Researcher: The target is a DinB family protein from Paenibacillaceae: MEKKNFQPQAINSEILLRHWLGAIKYRFMTAISETERNFAAFDAGYGVRTPIEIVCHISQLLQNCYSTISGSPHVRLESKGWYEEAARLFDKIEQLDQVILQCLPDQSVIETLVQGPLTDVTSHLGQLTMLRRLAGTPVSHINYSQAMI

The starting design is a 73-residue minibinder: MRRLSYQEALDLAERAFEEGDYEALRAALPFLMSRKPQDPQRFGELLGKAVAKGVRLDPVTEGAEERLEEFEQ

This is the structural model for those sequences.
Amino acid sequence: MEKKNFQPQAINSEILLRHWLGAIKYRFMTAISETERNFAAFDAGYGVRTPIEIVCHISQLLQNCYSTISGSPHVRLESKGWYEEAARLFDKIEQLDQVILQCLPDQSVIETLVQGPLTDVTSHLGQLTMLRRLAGTPVSHINYSQAMI
Amino acid sequence: MRRLSYQEALDLAERAFEEGDYEALRAALPFLMSRKPQDPQRFGELLGKAVAKGVRLDPVTEGAEERLEEFEQ
Repeated sequence: MEKKNFQPQAINSEILLRHWLGAIKYRFMTAISETERNFAAFDAGYGVRTPIEIVCHISQLLQNCYSTISGSPHVRLESKGWYEEAARLFDKIEQLDQVILQCLPDQSVIETLVQGPLTDVTSHLGQLTMLRRLAGTPVSHINYSQAMI
Repeated sequence: MRRLSYQEALDLAERAFEEGDYEALRAALPFLMSRKPQDPQRFGELLGKAVAKGVRLDPVTEGAEERLEEFEQ
């Protein structure tokens, strides 16, 4: 079994998770910027969630991560208006970032959060970006690897 | 909107939040959200603080533009 001693400057799971949350925040900001309020209710049909429903769902996923790490009980978030939903998502990212700083969980918990809710969040951000295109207001081209997070 | 830049609008929104002028804050949100973000960290932080404090952020449609113009004075 190899010990953790080969790379003194190696990035650890806390650093990677916090950077990922920053990337989520950046992608969310781009997905909702340059929009009018009526984007919130855009109906693509086919049972697809509206943008505001997607934002609320992402907030719920982030809340679930927070509850898992902090040990707090499950909370079902109630629906809000568009600007409040957007603001809540930013707040949930910050809350999760802070709880990671305070009590990084065991590796098995981290793996569960990564393969489940955090990956789901990223997938839903892609759905939100697709809805921008379908609504006729596509997100401008962005090189996310070059973003300053 | 007259000559209000994105950064000036964000400065005014932050001031409105700190002073408890939540109608002015709500009036600024459509402007900031309809523009390309020039300072996403500050904007996200402002929104997070407002939600943490329980501030209602969805503007009353009627009067939003008038309130923003007033704030721009």

Where do they meet?

Modeller: The binder's second and third helices, with the loops after them, cover two stretches of the target. One runs from Tyr26 to Arg37, passing from helix into loop. The other, mostly helical, runs from Gly81 to Asp91. Every structure and binding outcome here comes from computation, not experiment. Each variant mutates the binder and is compared with the reference, the best design so far.

Researcher: Suppose I claim that Ala27→Glu would impair predicted recognition of the target. True?

Modeller: Not true; recognition is predicted to improve, and this variant becomes the reference. Position 27 is in the binder's second helix, and neither side chain makes steady contact with the target, so the contacts don't explain the gain.

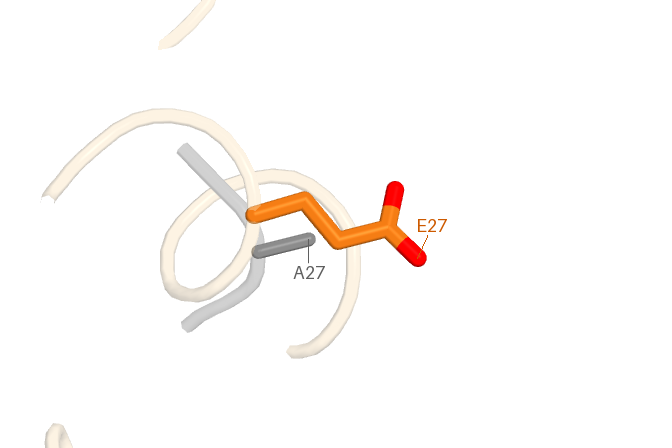
Ala27→Glu, with the old side chain gray and the new one orange; target residues, blue in these close-ups, are too distant to appear here. Here and below, any dashes link polar atoms that lie close in one sampled model; some don't hold up in repeat predictions, and the text doesn't count them.

Researcher: With Asp58→Leu, is predicted binding tightened or loosened?

Modeller: Greatly loosened, by the look of it. Asp58, in the loop after the third helix, forms a salt bridge with the target's Arg37 and hydrogen bonds to the backbone of its Trp82, Tyr83 and Glu84. A carboxylate suits such backbone NH groups at the start of a helix, even with Glu84's negative charge nearby. Leucine's side chain offers neither charge nor hydrogen bonds, which probably explains why the variant cannot be placed reliably.

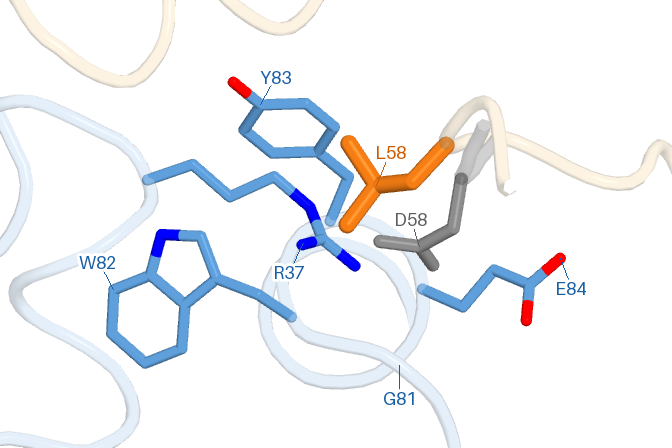
Asp58→Leu laid onto the reference pose, with target residues Arg37 and Gly81 to Glu84.

Researcher: Should I expect Ala52→Tyr to leave binding intact, or change it?

Modeller: Expect a large change for the worse. Ala52, in the third helix, just grazes the target's Asp91, and tyrosine finds no lasting partner. The ring may be awkward at this edge of the site, but the contacts hardly account for so large a drop.

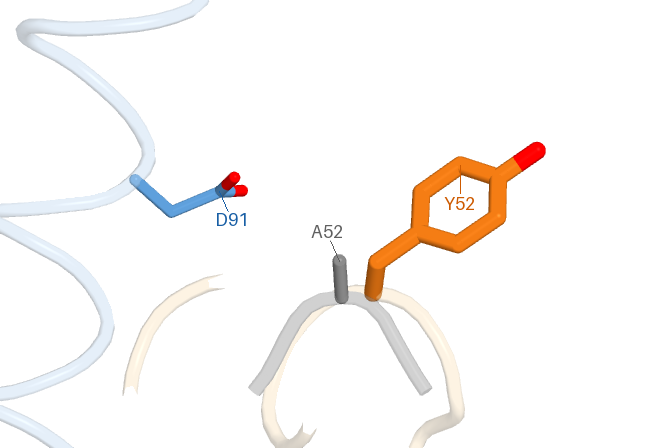
Ala52→Tyr with the target's Asp91.

Researcher: Rate Leu29→Phe together with Lys36→Phe: helps, hurts, or neutral?

Modeller: Hurts badly, in the prediction. Leu29, in the second helix, rests against the target's Tyr83, while Lys36, in the following loop, lies against its Glu34. With both phenylalanines, no dependable binding arrangement emerges. One ring could crowd Tyr83, and the other removes a positive charge beside an acidic residue, but their effects can't be separated.

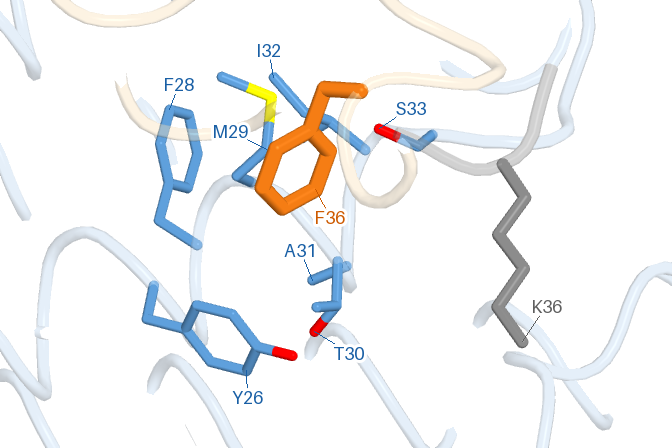
Lys36→Phe laid onto the reference pose, with the target's Tyr26 and Phe28 to Ser33.

Researcher: Do Met33→Trp and Leu57→Arg together disrupt the modelled association?

Modeller: Yes, severely. Met33, in the second helix, nestles against the target's Ile32 and Tyr83, and its backbone hydrogen bonds with that of the target's Glu34 and Thr35. The loop residue Leu57 contacts the target's Tyr83 and Glu84, bonding to the latter through its own backbone. The variant's placement is uncertain. Added bulk at 33 or added charge at 57 could spoil the hydrophobic fit around Tyr83.

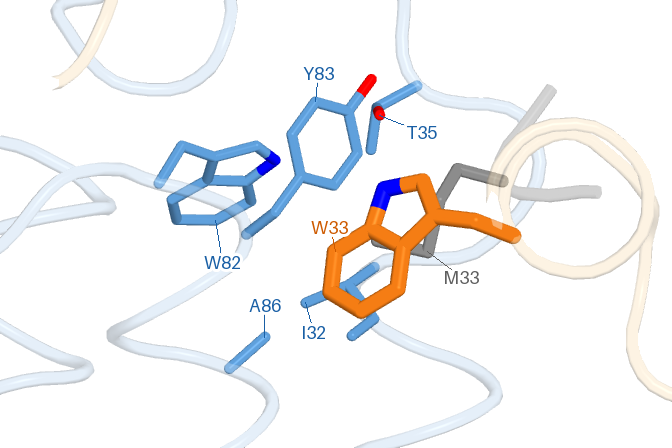
Met33→Trp with the target's Ile32, Thr35, Trp82, Tyr83 and Ala86.

Researcher: Does predicted binding survive Leu57→Met with Asp58→Ala intact?

Modeller: No, it is predicted to weaken sharply, with no trustworthy pose. Methionine keeps position 57 hydrophobic, whereas alanine removes the carboxylate that engaged the target's Arg37 and the backbone of Trp82 to Glu84. Given the earlier leucine result, I suspect position 58, though methionine is not cleared.

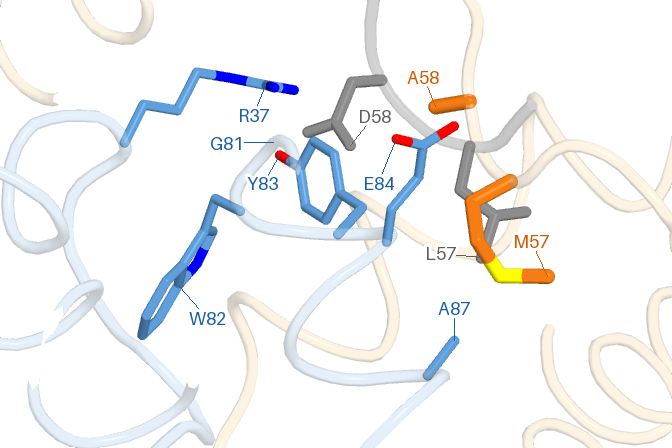
Leu57→Met and Asp58→Ala with the target's Arg37, Gly81 to Glu84, and Ala87.

Researcher: I propose that Leu47→His with Val51→Leu would impair predicted recognition. True?

Modeller: True, the prediction is of heavy impairment. These residues lie a turn apart on the third helix. Leu47 covers the target's Ala87 and Phe90, and Val51 meets its Ala87, Arg88 and Asp91. The variant has no well-defined position on the target. Histidine may be too polar for that hydrophobic patch, or leucine too long for valine's space, or both.

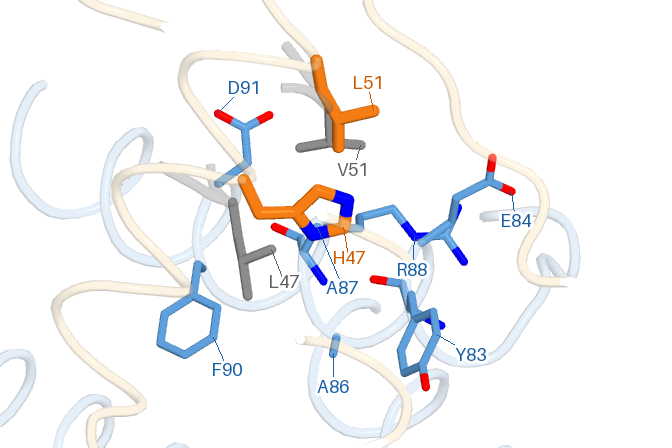
Leu47→His and Val51→Leu laid onto the reference pose, with the target's Tyr83, Glu84 and Ala86 to Asp91.

Researcher: With Gln41→Lys and Phe43→Leu, is predicted binding tightened or loosened?

Modeller: Tightened, by the look of it, so both mutations enter the reference. They sit early in the third helix. Gln41 hydrogen bonds to the backbone of the target's Met148; lysine bonds instead to the backbone of Ile149 and lies against that residue. Ile149 ends the target chain shown, where a positive charge could be welcome. Leu43 keeps phenylalanine's contact with the target's Met29, so an aromatic ring seems unnecessary there. Neither mutation can take sole credit.

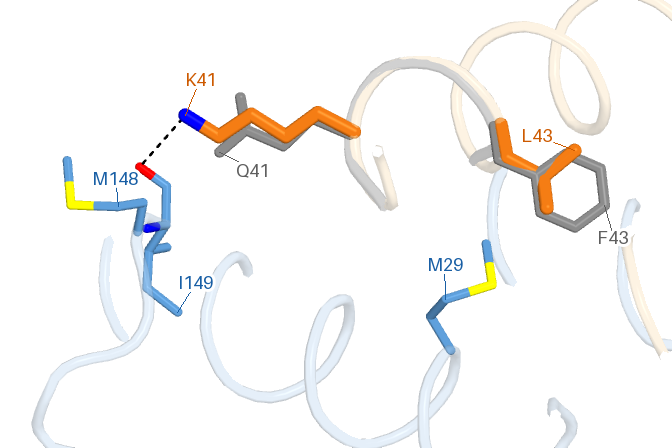
Gln41→Lys and Phe43→Leu with the target's Met29, Met148 and Ile149.

Researcher: Should I expect Pro30→Arg with Gly44→Ala to leave binding intact, or change it?

Modeller: Change it, for the worse, according to the prediction. Pro30, in the second helix, lightly touches the target's Tyr83, and arginine keeps no regular contact. Gly44, in the third helix, skims the target's Met29 and Phe90, while alanine presses against its Lys25 and Phe90. That added contact brings no net gain. Perhaps the methyl group holds the surfaces apart, or perhaps proline's shape is missed.

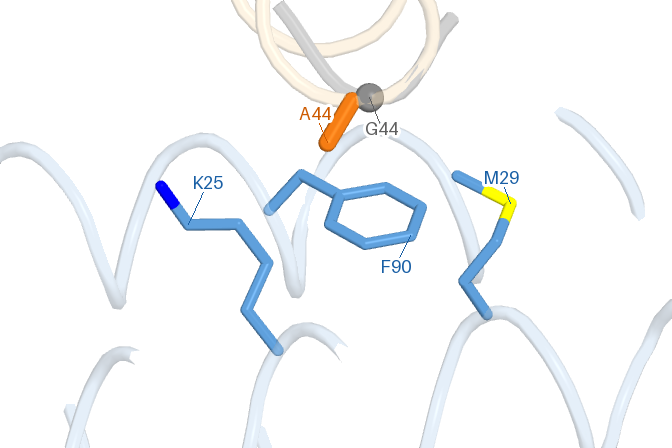
Gly44→Ala with the target's Lys25, Met29 and Phe90.

Researcher: How does Glu72→Arg rate: helps, hurts, or neutral?

Modeller: It is predicted to hurt a great deal. Position 72, in the fourth helix, stays clear of the target with either side chain. Elsewhere, the binder's Pro59 loses contact with the target's Arg37. Reversing the charge might act indirectly, but the contacts leave the size of the loss unexplained.

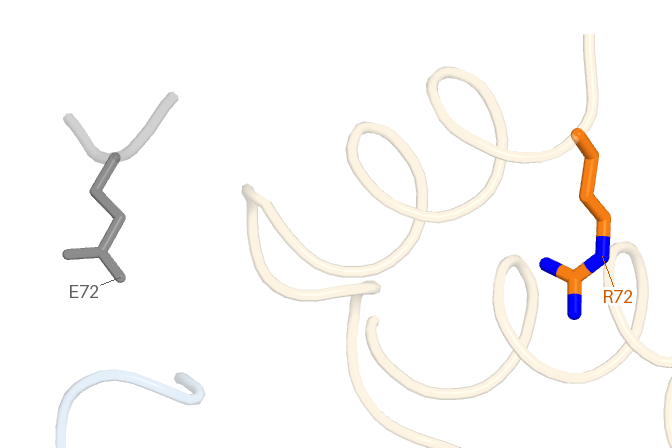
Glu72→Arg, with the previous binder laid onto the new pose and no target residue near enough to draw.

Researcher: Does Ala28→Leu with Leu29→Ile disrupt the modelled association?

Modeller: No, association is predicted to be promoted, and the reference takes on both mutations. In the second helix, position 28 has no consistent target contact before or after, and Ile29 rests on the target's Tyr83 as leucine did. The binder's Met33 picks up a backbone hydrogen bond with the target's Thr35, seen in some earlier models too. Pro59 again loses the target's Arg37, so that contact looks dispensable. The pair may settle the helix slightly differently, but I can't say which mutation matters.

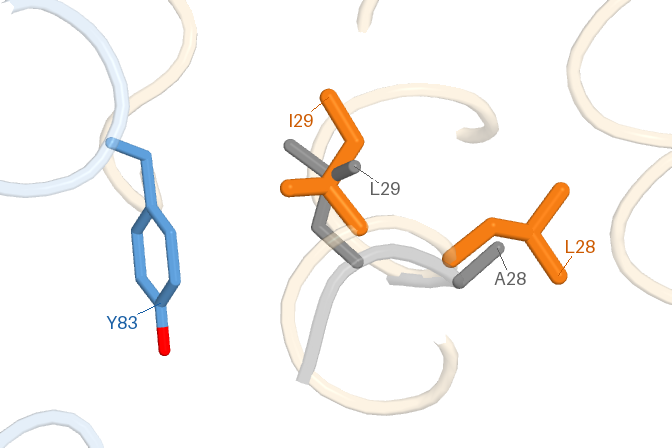
Ala28→Leu and Leu29→Ile with the target's Tyr83.

Researcher: Does predicted binding come through Pro59→Phe intact?

Modeller: No, it weakens drastically in the prediction, and the pose becomes unreliable. Pro59 has no steady target contact in this reference, so lost contacts are not the explanation. It directly follows Asp58, however, and its rigid ring may hold that loop in shape. Phenylalanine would release that constraint and add bulk.

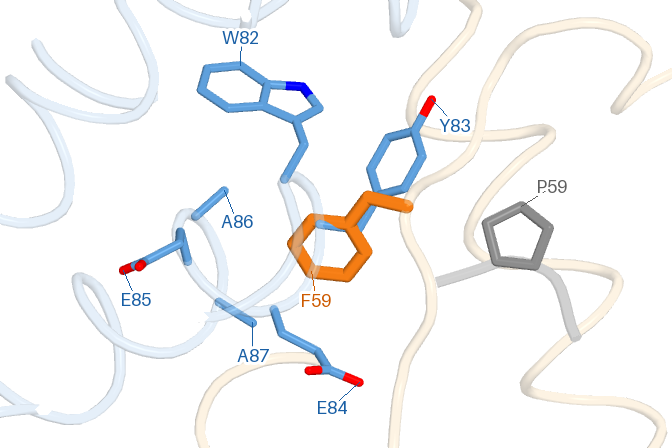
Pro59→Phe laid onto the reference pose, with the target's Trp82 to Ala87.

Researcher: Ser34→Tyr with Val55→Arg would impair predicted recognition. True?

Modeller: True, and the predicted impairment is large. Ser34, ending the second helix, brushes the target's Glu34, Thr35 and Glu36. Val55, in the loop after the third helix, is marginally in touch with its Glu84. Arginine might seem a natural partner for that glutamate, yet the variant finds no convincing placement. Either larger side chain could lack room.

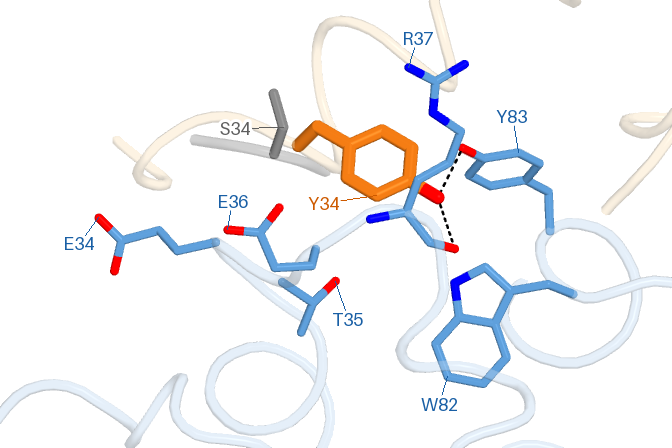
Ser34→Tyr with the target's Glu34 to Arg37, Trp82 and Tyr83.

Researcher: With Arg56→Gln, is predicted binding tightened or loosened?

Modeller: Seemingly neither, so the reference keeps arginine. This loop residue forms a salt bridge with the target's Glu84, which the neutral glutamine only just reaches. The bridge appears to contribute little, as is common for charge pairs exposed to water.

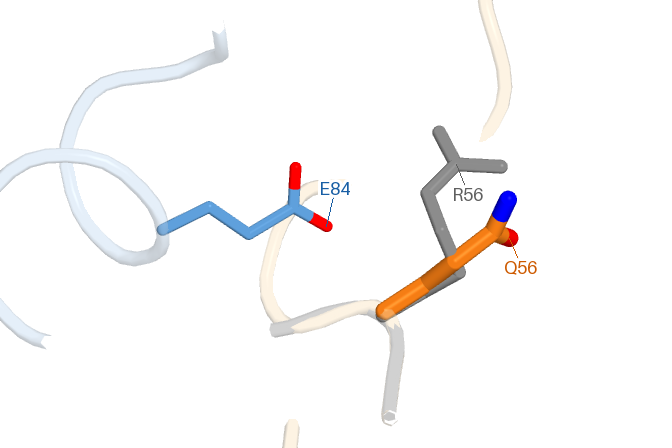
Arg56→Gln with the target's Glu84.

Researcher: Should I expect Ala52→Gln to leave binding intact, or change it?

Modeller: Expect it to stay about intact; the reference is unchanged. Glutamine turns alanine's faint contact with the target's Asp91 into a hydrogen bond, while the backbone bond between the binder's Met33 and the target's Thr35 disappears. These may offset each other. Position 52 seems to accept a flexible polar side chain much better than tyrosine's ring.

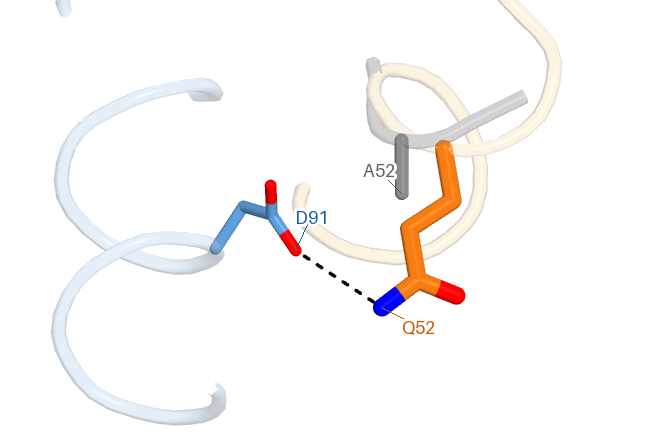
Ala52→Gln with the target's Asp91.

Researcher: Rate Met33→Pro with Arg56→Lys: helps, hurts, or neutral?

Modeller: Hurts greatly, as modelled, leaving no credible pose. Lysine keeps the charge that paired with the target's Glu84, and even glutamine was tolerated at 56, so suspicion falls on position 33. Proline lacks methionine's reach toward the target's Ile32 and Tyr83, and could distort the backbone that bonds to its Glu34 and Thr35.

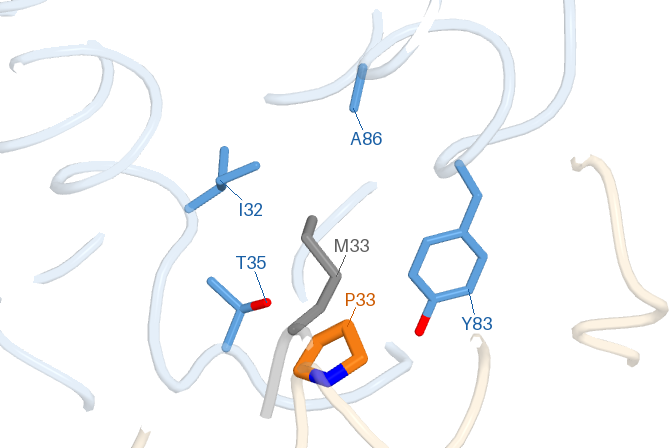
Met33→Pro with the target's Ile32, Thr35, Tyr83 and Ala86.

Researcher: Does Met33→Trp with Asp58→Ala disrupt the modelled association?

Modeller: Yes, strongly, and the binder's placement is again in doubt. Tryptophan may be too bulky for methionine's spot against the target's Ile32 and Tyr83. Alanine cannot reproduce Asp58's hydrogen bonds, which in this reference go to the backbone of the target's Trp82 and Tyr83. Both mutations appeared in earlier poor variants, but neither is tested alone.

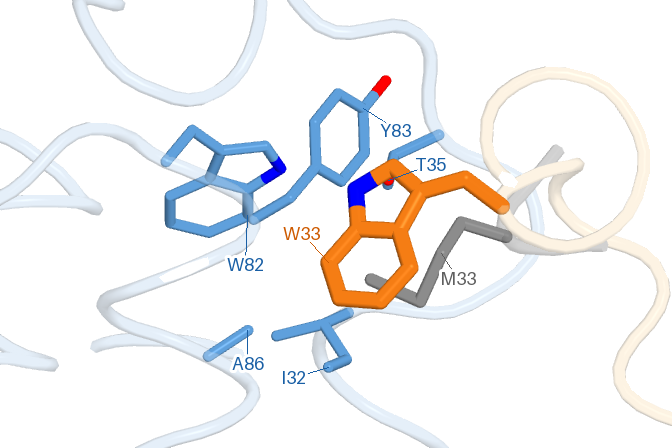
Met33→Trp laid onto the reference pose, with the target's Ile32, Thr35, Trp82, Tyr83 and Ala86.

Researcher: Which design comes out best overall?

Modeller: The one carrying Ala27→Glu, Ala28→Leu, Leu29→Ile, Gln41→Lys and Phe43→Leu. It is predicted to bind far better than the start, and its interface is modelled with confidence. Its sequence is: MRRLSYQEALDLAERAFEEGDYEALRELIPFLMSRKPQDPKRLGELLGKAVAKGVRLDPVTEGAEERLEEFEQ

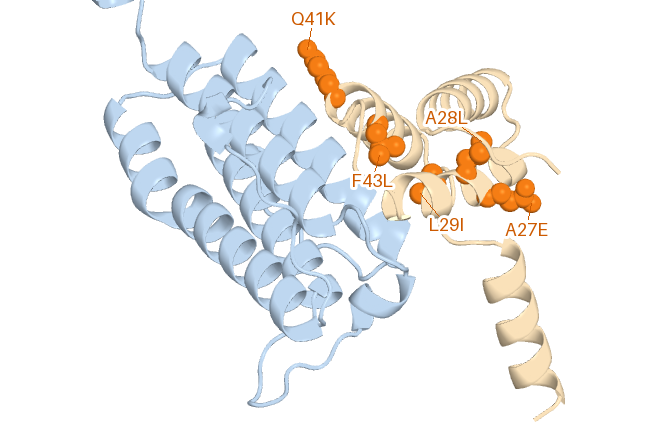
The final complex, with the target pale blue, the binder pale orange, and side chains that differ from the start as orange spheres.

Researcher: What does this target want from a binder?

Modeller: The predictions favor a close hydrophobic fit. The binder's Ile29, Pro30, Met33 and Leu57 surround the target's Tyr83. Its Pro37, Pro40 and Leu43 cover the target's Met29, while Leu47 and Val51 lie along the target helix at Ala87, reaching Phe90 and Asp91 respectively.

They also favor polar contacts to the target's backbone: aspartate at binder position 58 for Trp82 and Tyr83, with proline kept at 59, and an undistorted backbone around binder position 33 for Glu34 and Thr35. Particular salt bridges look less essential. The binder's Arg56 can become glutamine, and in the final model the target's Arg37 pairs with the binder's Glu62 instead of Asp58. Lys41's contact with the target's chain end is not evident in that model, so I wouldn't rely on it.

The predictions argue against removing the carboxylate at 58, placing aromatic rings at 52 or 59, and reversing the charge at 72. With less certainty, since those mutations came in pairs, they discourage tryptophan or proline at 33 and bulkier or more polar residues in the hydrophobic contacts. They favor keeping that core and making modest changes in and around it.